# Mutations in an antibody Fv against an AsnC family regulator

The target is an AsnC family transcriptional regulator from Actinomycetota.

Target sequence: MIKAYILVQTEVGAAGQVTETVRSLPGVRSAEIVAGPYDAIVVAEAPTVQSLGREVIAAVQEVPRITRTTTCTVVEF

Starting Fv, numbered sequentially along each chain: VH: QVQLVQSGAEVKKPGSSVKVSCKASGYNFETYAIHWVRQAPGQGLEWMGEILPAIDRTDYNQRFKGRVTITADESTSTAYMELSSLRSEDTAVYYCARGSGETPQALAIWGQGTLVTVSS VL: DIVMTQTPLSLSVTPGQPASISCRSSQSLVAVDGISLLHWYLQKPGQSPQLLIYEASKRASGVPDRFSGSGSGTDFTLKISRVEAEDVGVYYCMQSHSYPITFGQGTKLEIK

This is the structural model for those sequences.
């Protein structure tokens, strides 16, 4: 399993609804409202880098009122 | 108060189709996935699939994928499960269920069930 | 598919005595955040299933504290510290770690 953090920016006032919807997506482990340059942080998992992009990230980006996503895939040394 | 209310019992012949409805109330319908689970008489529970209405995303159990279609109508807050090419072994109670806000796939809220009987 | 195996399949218990139900998965149910995605349901006679325990050990709202869940990874246990007449029915474990979502075969609990 591949782990990723998805950093989410939303429309003003939308972080609550966005995080509720995102938590319902397959491959999403958590979504939390945060303060700072992003409005929410999402923890996601997928079997492969390809399925992370095609299935999880794509589904997150379809959620209404998201304005930008930035994905950080976890690496282990 | 969150409720899921299903359509009434049906009697069907082999080879036909059935469409079961699940009307949701008490929450923002598009935000949570609706799952479908069936139970044959005297048997265990079997997951059939789910829909997340907000993005029209479906996921199916592959043993049903060729025969099951799950849809949602946001204007009526109603999810549907249609099973085609019915066989006698499809006789079961069909449930809809919703996850909790804390863990969306831990099915916390269930409809009352819909008995579908397939007999010749 | 992840196979969920429950033991025993049937259980007859004297009121006030403890009961224990085991669930084993064919694969690890641990998500990347360390949480085990294993849930327990009770289906009382003639009723829809009701959630008892989620994420291995967390009690659902309104569930009495005589119900507890434990385990991680592939081996899980539901315990009832003192069985009451209202606890009769069929208990199911369910995994939500991987599609398709799968259930154990069920454990029927009866009062002796």
């Amino acid at each position: 399993m591949i782990k990723a953090y998805i950093l989410v920016q939303t429309e003003v006032g939308a972080a609550g609804q966005v995080t509720e919807t995102v938590r319902s997506l397959p491959g999403v482990r958590s979504a939390e409202i945060v303060a700072g340059p992003y409005d929410a942080i999402v923890v996601a998992e997928a079997p492969t880098v390809q399925s992370l992009g095609r299935e999880v990230i794509a589904a997150v980006q379809e959620v209404p009122r998201i304005t930008r996503t930035t994905t950080c895939t976890v690496v282990e040394f | 108060q969150v409720q899921l209310v299903q359509s009434g019992a049906e009697v069907k012949k082999p080879g036909s189709s059935v469409k079961v409805s699940c009307k949701a109330s008490g929450y923002n319908f598009e935000t949570y996935a609706i799952h479908w689970v069936r139970q044959a008489p005297g048997q265990g529970l079997e997951w059939m699939g789910e829909i997340l209405p907000a993005i029209d995303r479906t996921d199916y159990n592959q043993r049903f994928k060729g025969r099951v279609t799950i849809t949602a109508d946001e204007s009526t807050s109603t999810a549907y499960m249609e099973l085609s090419s019915l066989r006698s072994e499809d006789t079961a109670v069909y449930y809809c269920a919703r996850g909790s806000g804390e863990t969306p796939q831990a099915l916390a809220i269930w409809g009352q069930g819909t008995l579908v009987t397939v007999s010749s | 598919d992840i196979v969920m195996t429950q033991t025993p399949l049937s259980l007859s218990v004297t009121p006030g005595q403890p009961a224990s139900i085991s669930c084993r998965s064919s694969q690890s149910l641990v998500a990347v955040d360390g949480i085990s995605l294993l849930h327990w349901y009770l289906q009382k006679p003639g009723q829809s299933p009701q959630l008892l325990i989620y994420e291995a050990s967390k009690r659902a709202s309104g569930v009495p504290d005589r119900f507890s869940g434990s385990g991680s990874g592939t081996d899980f246990t539901l315990k009832i510290s003192r069985v009451e007449a209202e606890d009769v029915g069929v208990y199911y474990c369910m995994q939500s770690h991987s599609y398709p979502i799968t259930f154990g075969q069920g454990t029927k609990l009866e009062i002796k």

All structures and changes in binding described here are computed predictions, not measurements.

## Heavy-chain R to I at position 57, light-chain A to D at position 31

What happens when CDR-H2 loses a positive charge and CDR-L1 gains a negative one?

Predicted affinity is far lower. In the parent, the best design so far, heavy-chain R57 lies against target P26 and hydrogen-bonds to the backbone of target E55, while light-chain A31 touches target R29. Isoleucine's side chain cannot make that bond, but the variant has no reliable modelled placement, and either mutation could be responsible.

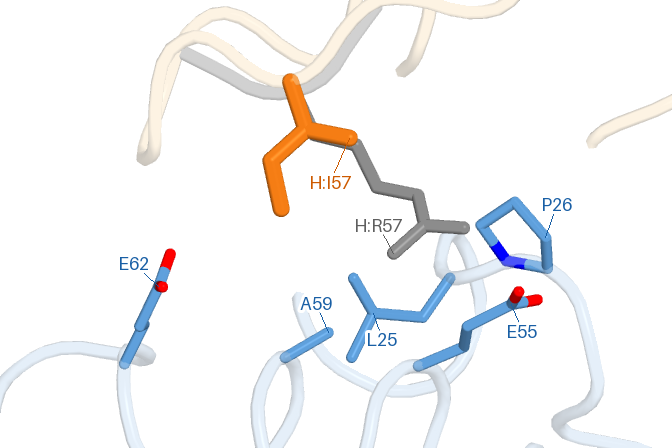
Heavy-chain R to I at position 57 on the parent's pose, with the old side chain gray, the new one orange and target residues, including P26 and E55, blue. Here and below, any dashes link polar atoms that lie close in one sampled model; some don't hold up in repeat predictions, and the text doesn't count them.

## Heavy-chain Y to E at position 32

Can an acid replace this CDR-H1 ring?

The variant ranks far worse. Heavy-chain Y32 only grazes target E20 and S24, and its replacement cannot be placed with confidence. Repulsion between the new glutamate and target E20 is a plausible cause.

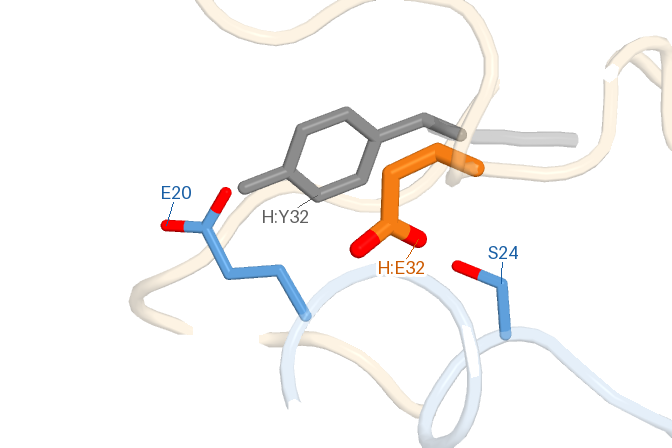
Heavy-chain Y to E at position 32, overlaid on the parent's pose beside target E20 and S24.

## Heavy-chain R to Y at position 57, light-chain V to Y at position 32

How do tyrosines fare at these CDR-H2 and CDR-L1 sites?

They bring a large predicted loss. The parent's light-chain V32 nestles against target K3 and E45, its backbone hydrogen-bonding to the latter. A ring may crowd that spot, or losing heavy-chain R57 may matter; the modelled complex is too uncertain to say.

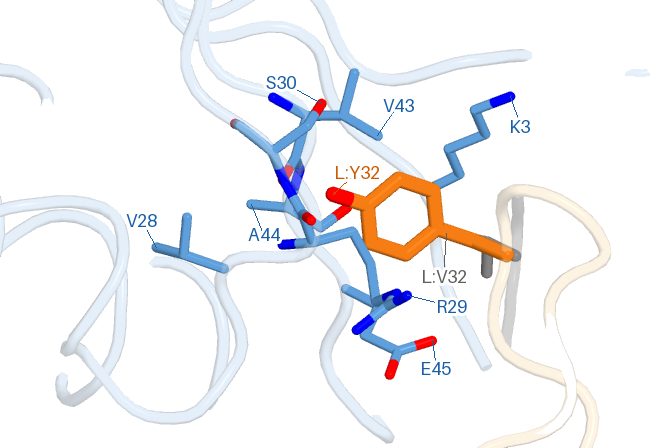
Light-chain V to Y at position 32 on the parent's pose, near target K3, R29 and E45.

## Heavy-chain T to R at position 31 and Y to L at position 32

What follows from changing these CDR-H1 neighbours together?

The Fv is predicted to bind far worse. Heavy-chain T31 bonds to target S24 through its backbone, which arginine could also do in principle. Added bulk or the missing ring might disturb the fit, but no dependable structure emerges.

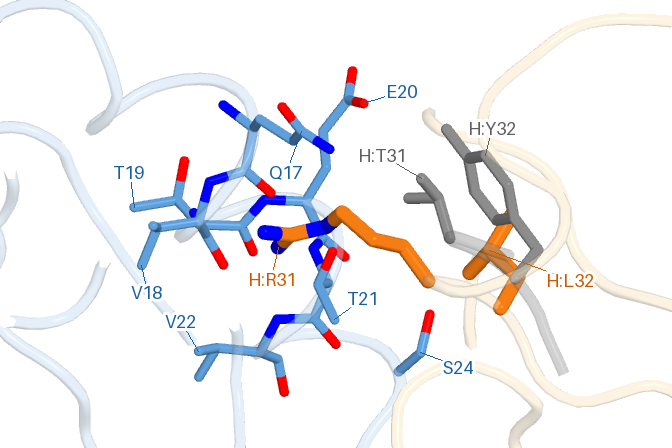
Heavy-chain T to R at position 31 and Y to L at position 32 on the parent's pose, with target E20, T21 and S24.

## Heavy-chain T to Y at position 31, light-chain V to S at position 32

What if CDR-H1 takes a larger side chain and CDR-L1 a smaller one?

This pair ranks far worse, and its docking is uncertain. Serine offers target K3 and E45 less nonpolar surface than valine, while tyrosine may be too large near target S24. The step does not separate these effects.

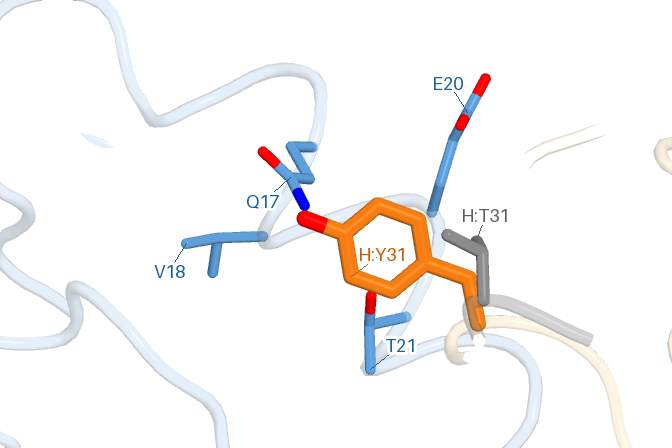
Heavy-chain T to Y at position 31 on the parent's pose, beside target Q17, E20 and T21.

## Heavy-chain G to E at position 101, light-chain V to T at position 32

How does an acid in CDR-H3 combine with a hydroxyl in CDR-L1?

The result is a large predicted loss, with no settled binding geometry. In the parent, heavy-chain G101 brushes target R23. Glutamate might attract that arginine but sacrifices glycine's flexibility, and threonine adds polarity near target K3 and E45. Either could contribute.

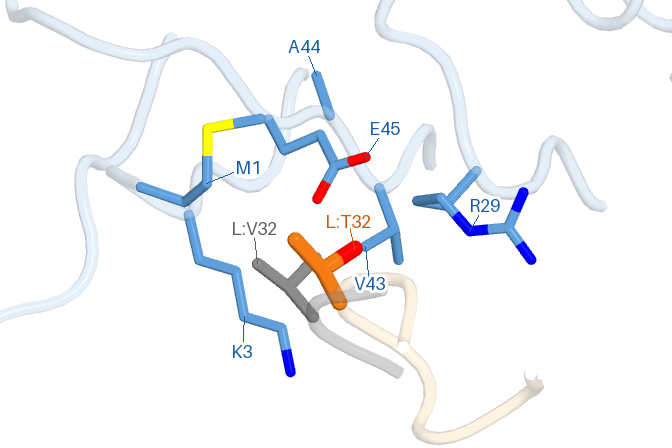
Light-chain V to T at position 32 on the parent's pose, with target M1, K3 and E45.

## Heavy-chain A to G at position 54 and D to G at position 56

What does a pair of glycines do to CDR-H2?

Predicted affinity is much lower. Heavy-chain A54 makes glancing contact with target T21 and P64, and heavy-chain D56 has no consistent partner on the target, so contacts explain little. The variant's placement is unreliable, perhaps because glycines loosen the loop.

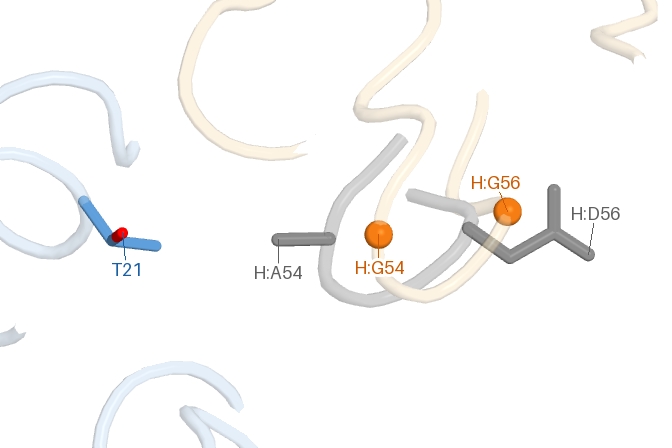
Heavy-chain A to G at position 54 and D to G at position 56 on the parent's pose, near target T21.

## Light-chain V to D at position 32

Does aspartate suit this CDR-L1 position?

It is predicted to bind far worse. Valine's neighbours include both the positive target K3 and the negative target E45. Although the new arrangement is uncertain, an acid here probably faces repulsion from the glutamate and a cost for shedding water.

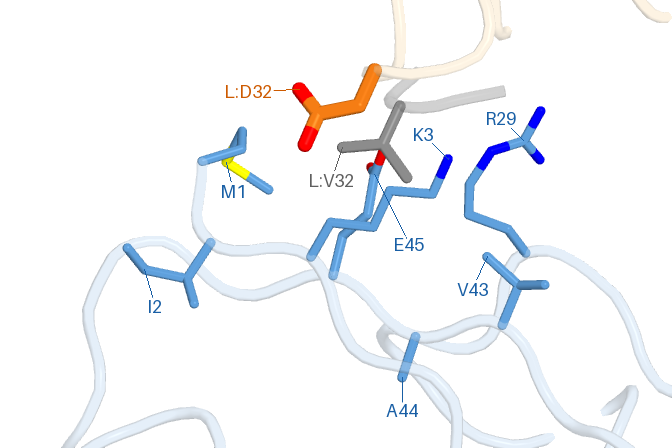
Light-chain V to D at position 32 among target M1, K3, R29 and E45.

## Light-chain V to T at position 32

What does threonine do on its own?

It ranks far worse and leaves the complex poorly defined. Threonine has nearly valine's shape, with a hydroxyl replacing a methyl, which suggests that the patch at target K3 and E45 prefers a nonpolar partner. This mutation could account for the earlier paired loss, so the effect of heavy-chain E101 remains unknown.

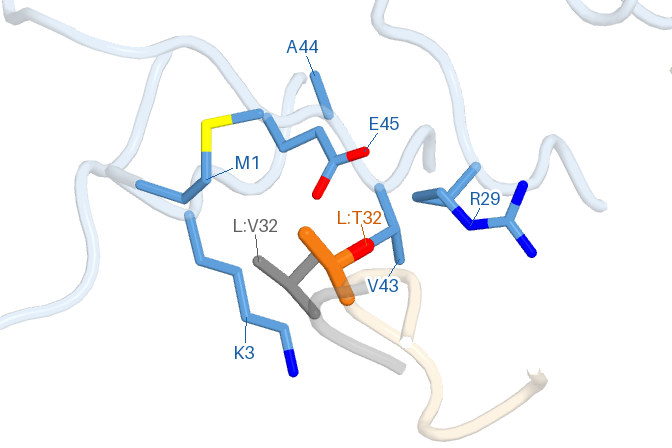
Light-chain V to T at position 32, overlaid on the parent's pose near target K3, V43 and E45.

## Heavy-chain A to T at position 54

How does CDR-H2 respond to a somewhat larger residue?

A large predicted loss follows. Alanine only skims target T21 and P64, and a branched, polar side chain may fit poorly there or alter the loop. Without a trustworthy structure, that remains a guess.

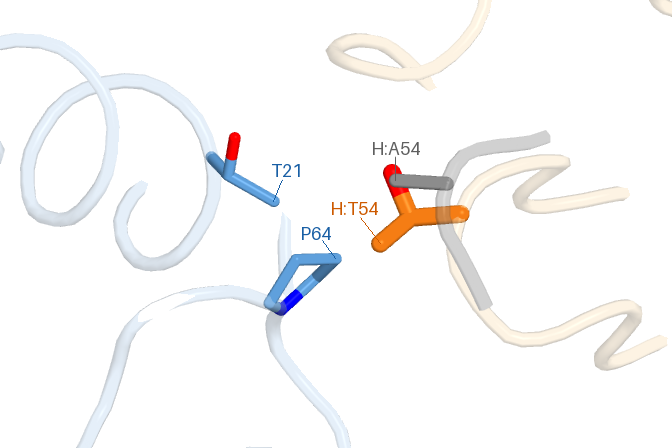
Heavy-chain A to T at position 54 beside target T21 and P64.

## Heavy-chain T to R at position 31, light-chain Y to L at position 99

What comes of arginine in CDR-H1 alongside leucine in CDR-L3?

Predicted affinity is far lower, and the Fv has no clear placement. The parent's light-chain Y99 rests on target P26, and aromatic rings often pair well with proline. Leucine gives that up, but heavy-chain R31 could equally be the cause.

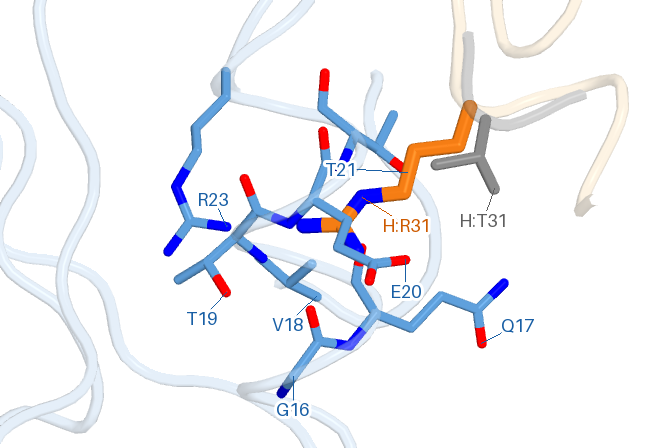
Heavy-chain T to R at position 31 on the parent's pose, near target Q17, E20 and T21.

## Heavy-chain E to H at position 30

Can histidine stand in for this CDR-H1 glutamate?

The variant ranks far worse. Heavy-chain E30 has only marginal contact with target Q17, and histidine's arrangement is unresolved. So light a contact does not explain so large a change.

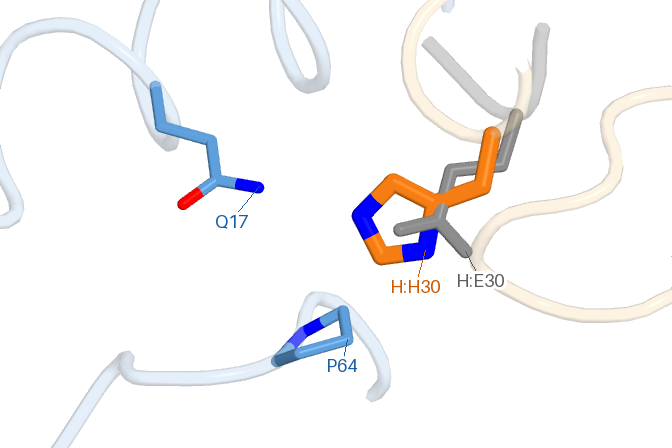
Heavy-chain E to H at position 30 with target Q17 and P64.

## Heavy-chain Q to H at position 105, light-chain L to Q at position 37

What happens with histidine in CDR-H3 and glutamine in CDR-L1?

The Fv is predicted to bind far better. Heavy-chain Q105 has no lasting target contact, whereas histidine hydrogen-bonds to the backbone of target V28. Light-chain L37 simply leans on target R29, whereas glutamine, whose amide oxygen suits arginine, hydrogen-bonds to it. Heavy-chain Y32 also gains a hydrogen bond to target E20.

These bonds probably anchor the Fv, though neither mutation can be credited alone. Both carry forward into the new parent.

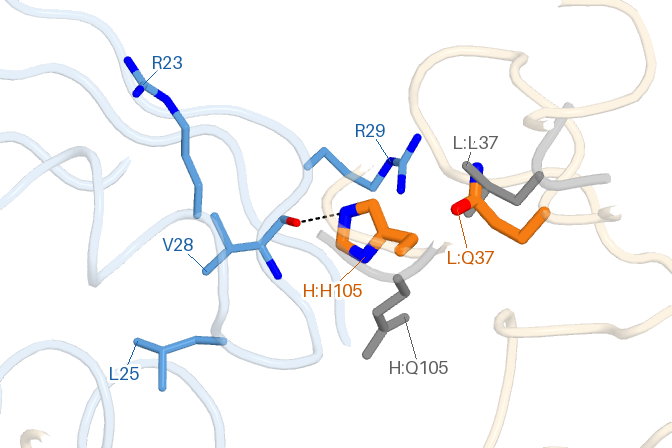
Heavy-chain Q to H at position 105 and light-chain L to Q at position 37, with target R23, V28 and R29.

## Light-chain D to I at position 33

How does a hydrophobic residue compare with this CDR-L1 acid?

It gives a large predicted loss. Aspartate forms a salt bridge with target R29; isoleucine touches target R29 and V43 but cannot pair with the charge. Light-chain Q37 also loses its bond to that arginine. New contacts elsewhere, including a backbone hydrogen bond from light-chain H97 to target R29, apparently do not compensate.

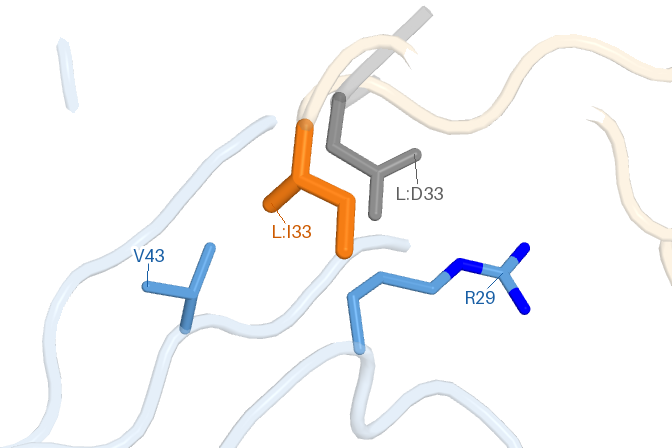
Light-chain D to I at position 33 beside target R29 and V43.

## Heavy-chain H to N at position 105

Is asparagine interchangeable with the CDR-H3 histidine?

Predicted affinity is far lower, and the docking becomes uncertain. Asparagine can form hydrogen bonds, but may not reach the backbone of target V28 as histidine does. Since the longer glutamine makes no stable contact either, the ring's shape probably matters as well as reach.

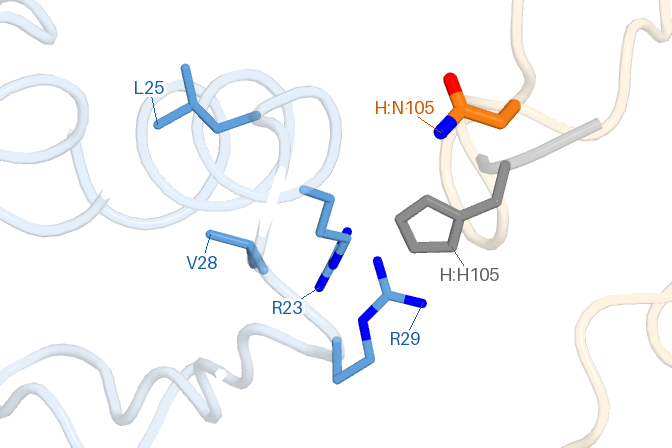
Heavy-chain H to N at position 105 near target R23, L25 and V28.

## Light-chain Y to F at position 99

What is the effect of removing this CDR-L3 hydroxyl?

The variant ranks better and becomes the parent. Both rings sit against target P26, suggesting that this contact needs no hydroxyl. Elsewhere, heavy-chain T31 now presses against target E20 and T21 and hydrogen-bonds to the glutamate. The predicted gain may reflect a subtle reseating of the Fv.

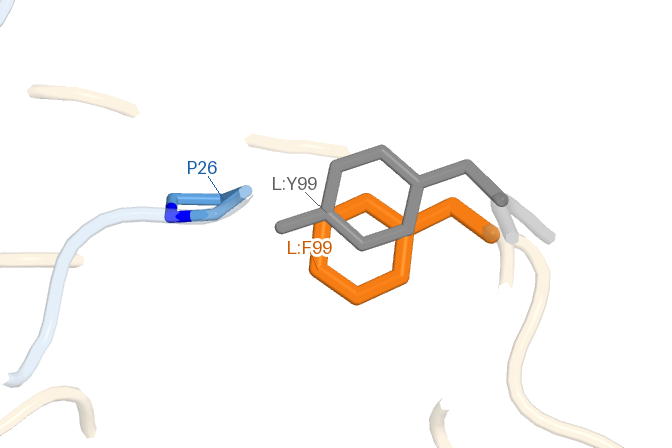
Light-chain Y to F at position 99 against target P26.

## Light-chain V to S at position 32

How does serine alone fare in this parent's CDR-L1?

It is predicted to bind far worse. Valine here contacts target M1, K3 and E45. Serine keeps the latter two and the backbone bond, even adding a hydrogen bond to target E45, but loses target M1. Heavy-chain T31 also lets go of target E20. The extra bond seems a poor trade for nonpolar contact.

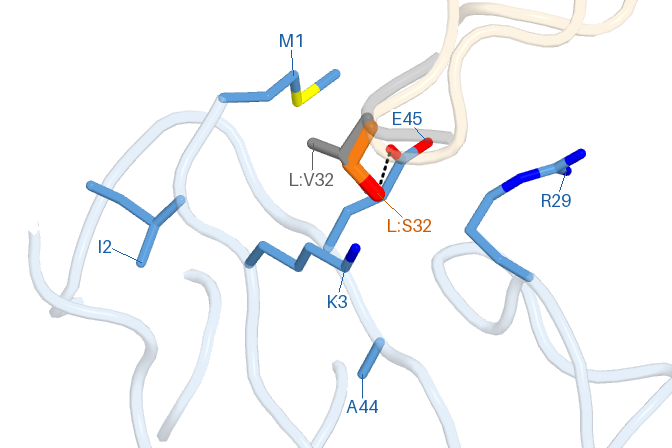
Light-chain V to S at position 32 with target M1, K3 and E45.

## Heavy-chain E to Q at position 30, light-chain V to I at position 32

What do conservative mutations in CDR-H1 and CDR-L1 do together?

They rank worse, so the parent stays. Heavy-chain E30 hydrogen-bonds to target Q17 in this parent, while glutamine finds no steady partner. Isoleucine retains valine's contacts and also reaches target R29. However, light-chain E55 loses its salt bridge to that arginine, and heavy-chain T31 loses its bond to target E20 and its contact with target T21. Either mutation could drive the predicted loss.

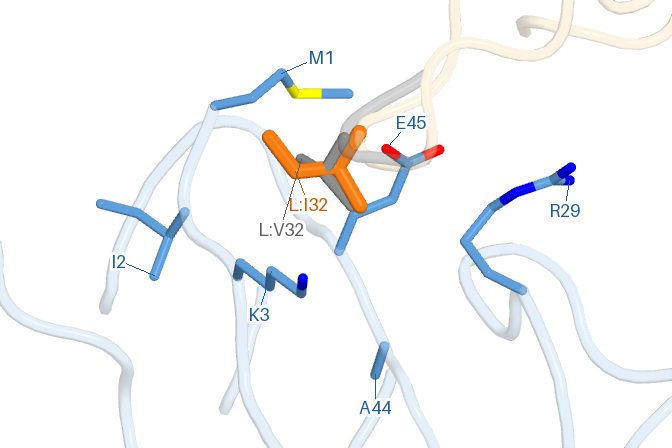
Light-chain V to I at position 32 among target M1, K3, R29 and E45.

## The resulting design and what the target wants

The best design carries heavy-chain Q to H at position 105, light-chain L to Q at position 37 and light-chain Y to F at position 99. It ranks far better than the start, and its interface is modelled with confidence.

Final Fv: VH: QVQLVQSGAEVKKPGSSVKVSCKASGYNFETYAIHWVRQAPGQGLEWMGEILPAIDRTDYNQRFKGRVTITADESTSTAYMELSSLRSEDTAVYYCARGSGETPHALAIWGQGTLVTVSS VL: DIVMTQTPLSLSVTPGQPASISCRSSQSLVAVDGISQLHWYLQKPGQSPQLLIYEASKRASGVPDRFSGSGSGTDFTLKISRVEAEDVGVYYCMQSHSFPITFGQGTKLEIK

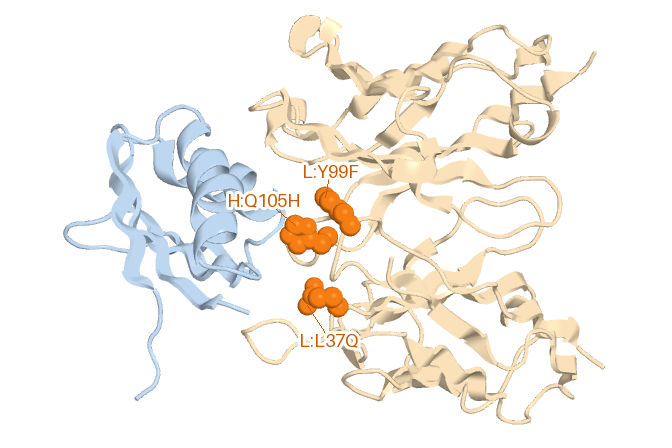
The whole final complex, with the target pale blue, the binder pale orange and side chains that differ from the start as orange spheres.

The predictions favor acidic and polar partners around target R29: salt bridges from light-chain D33 and E55, and a hydrogen bond from light-chain Q37. They favor a compact nonpolar residue, light-chain V32, against target M1, K3 and E45, and a plain aromatic ring, light-chain F99, on target P26.

Histidine is the preferred residue among those tried at heavy-chain position 105, where it bonds to the backbone of target R23 and V28. Heavy-chain E30, T31 and Y32 supply hydrogen bonds to the target helix bearing Q17, E20 and S24. Nonpolar heavy-chain L52, I55 and P104, none of them varied, cover target S24 and L25, E62 and V63, and R23 respectively, while heavy-chain R57 flanks target P26.

The predictions argue against polar residues at light-chain position 32, a hydrophobic replacement for light-chain D33, and an acid at heavy-chain position 32, beside target E20. They also counsel care at heavy-chain E30 and A54, where even a faint contact does not mean that a residue is free to change.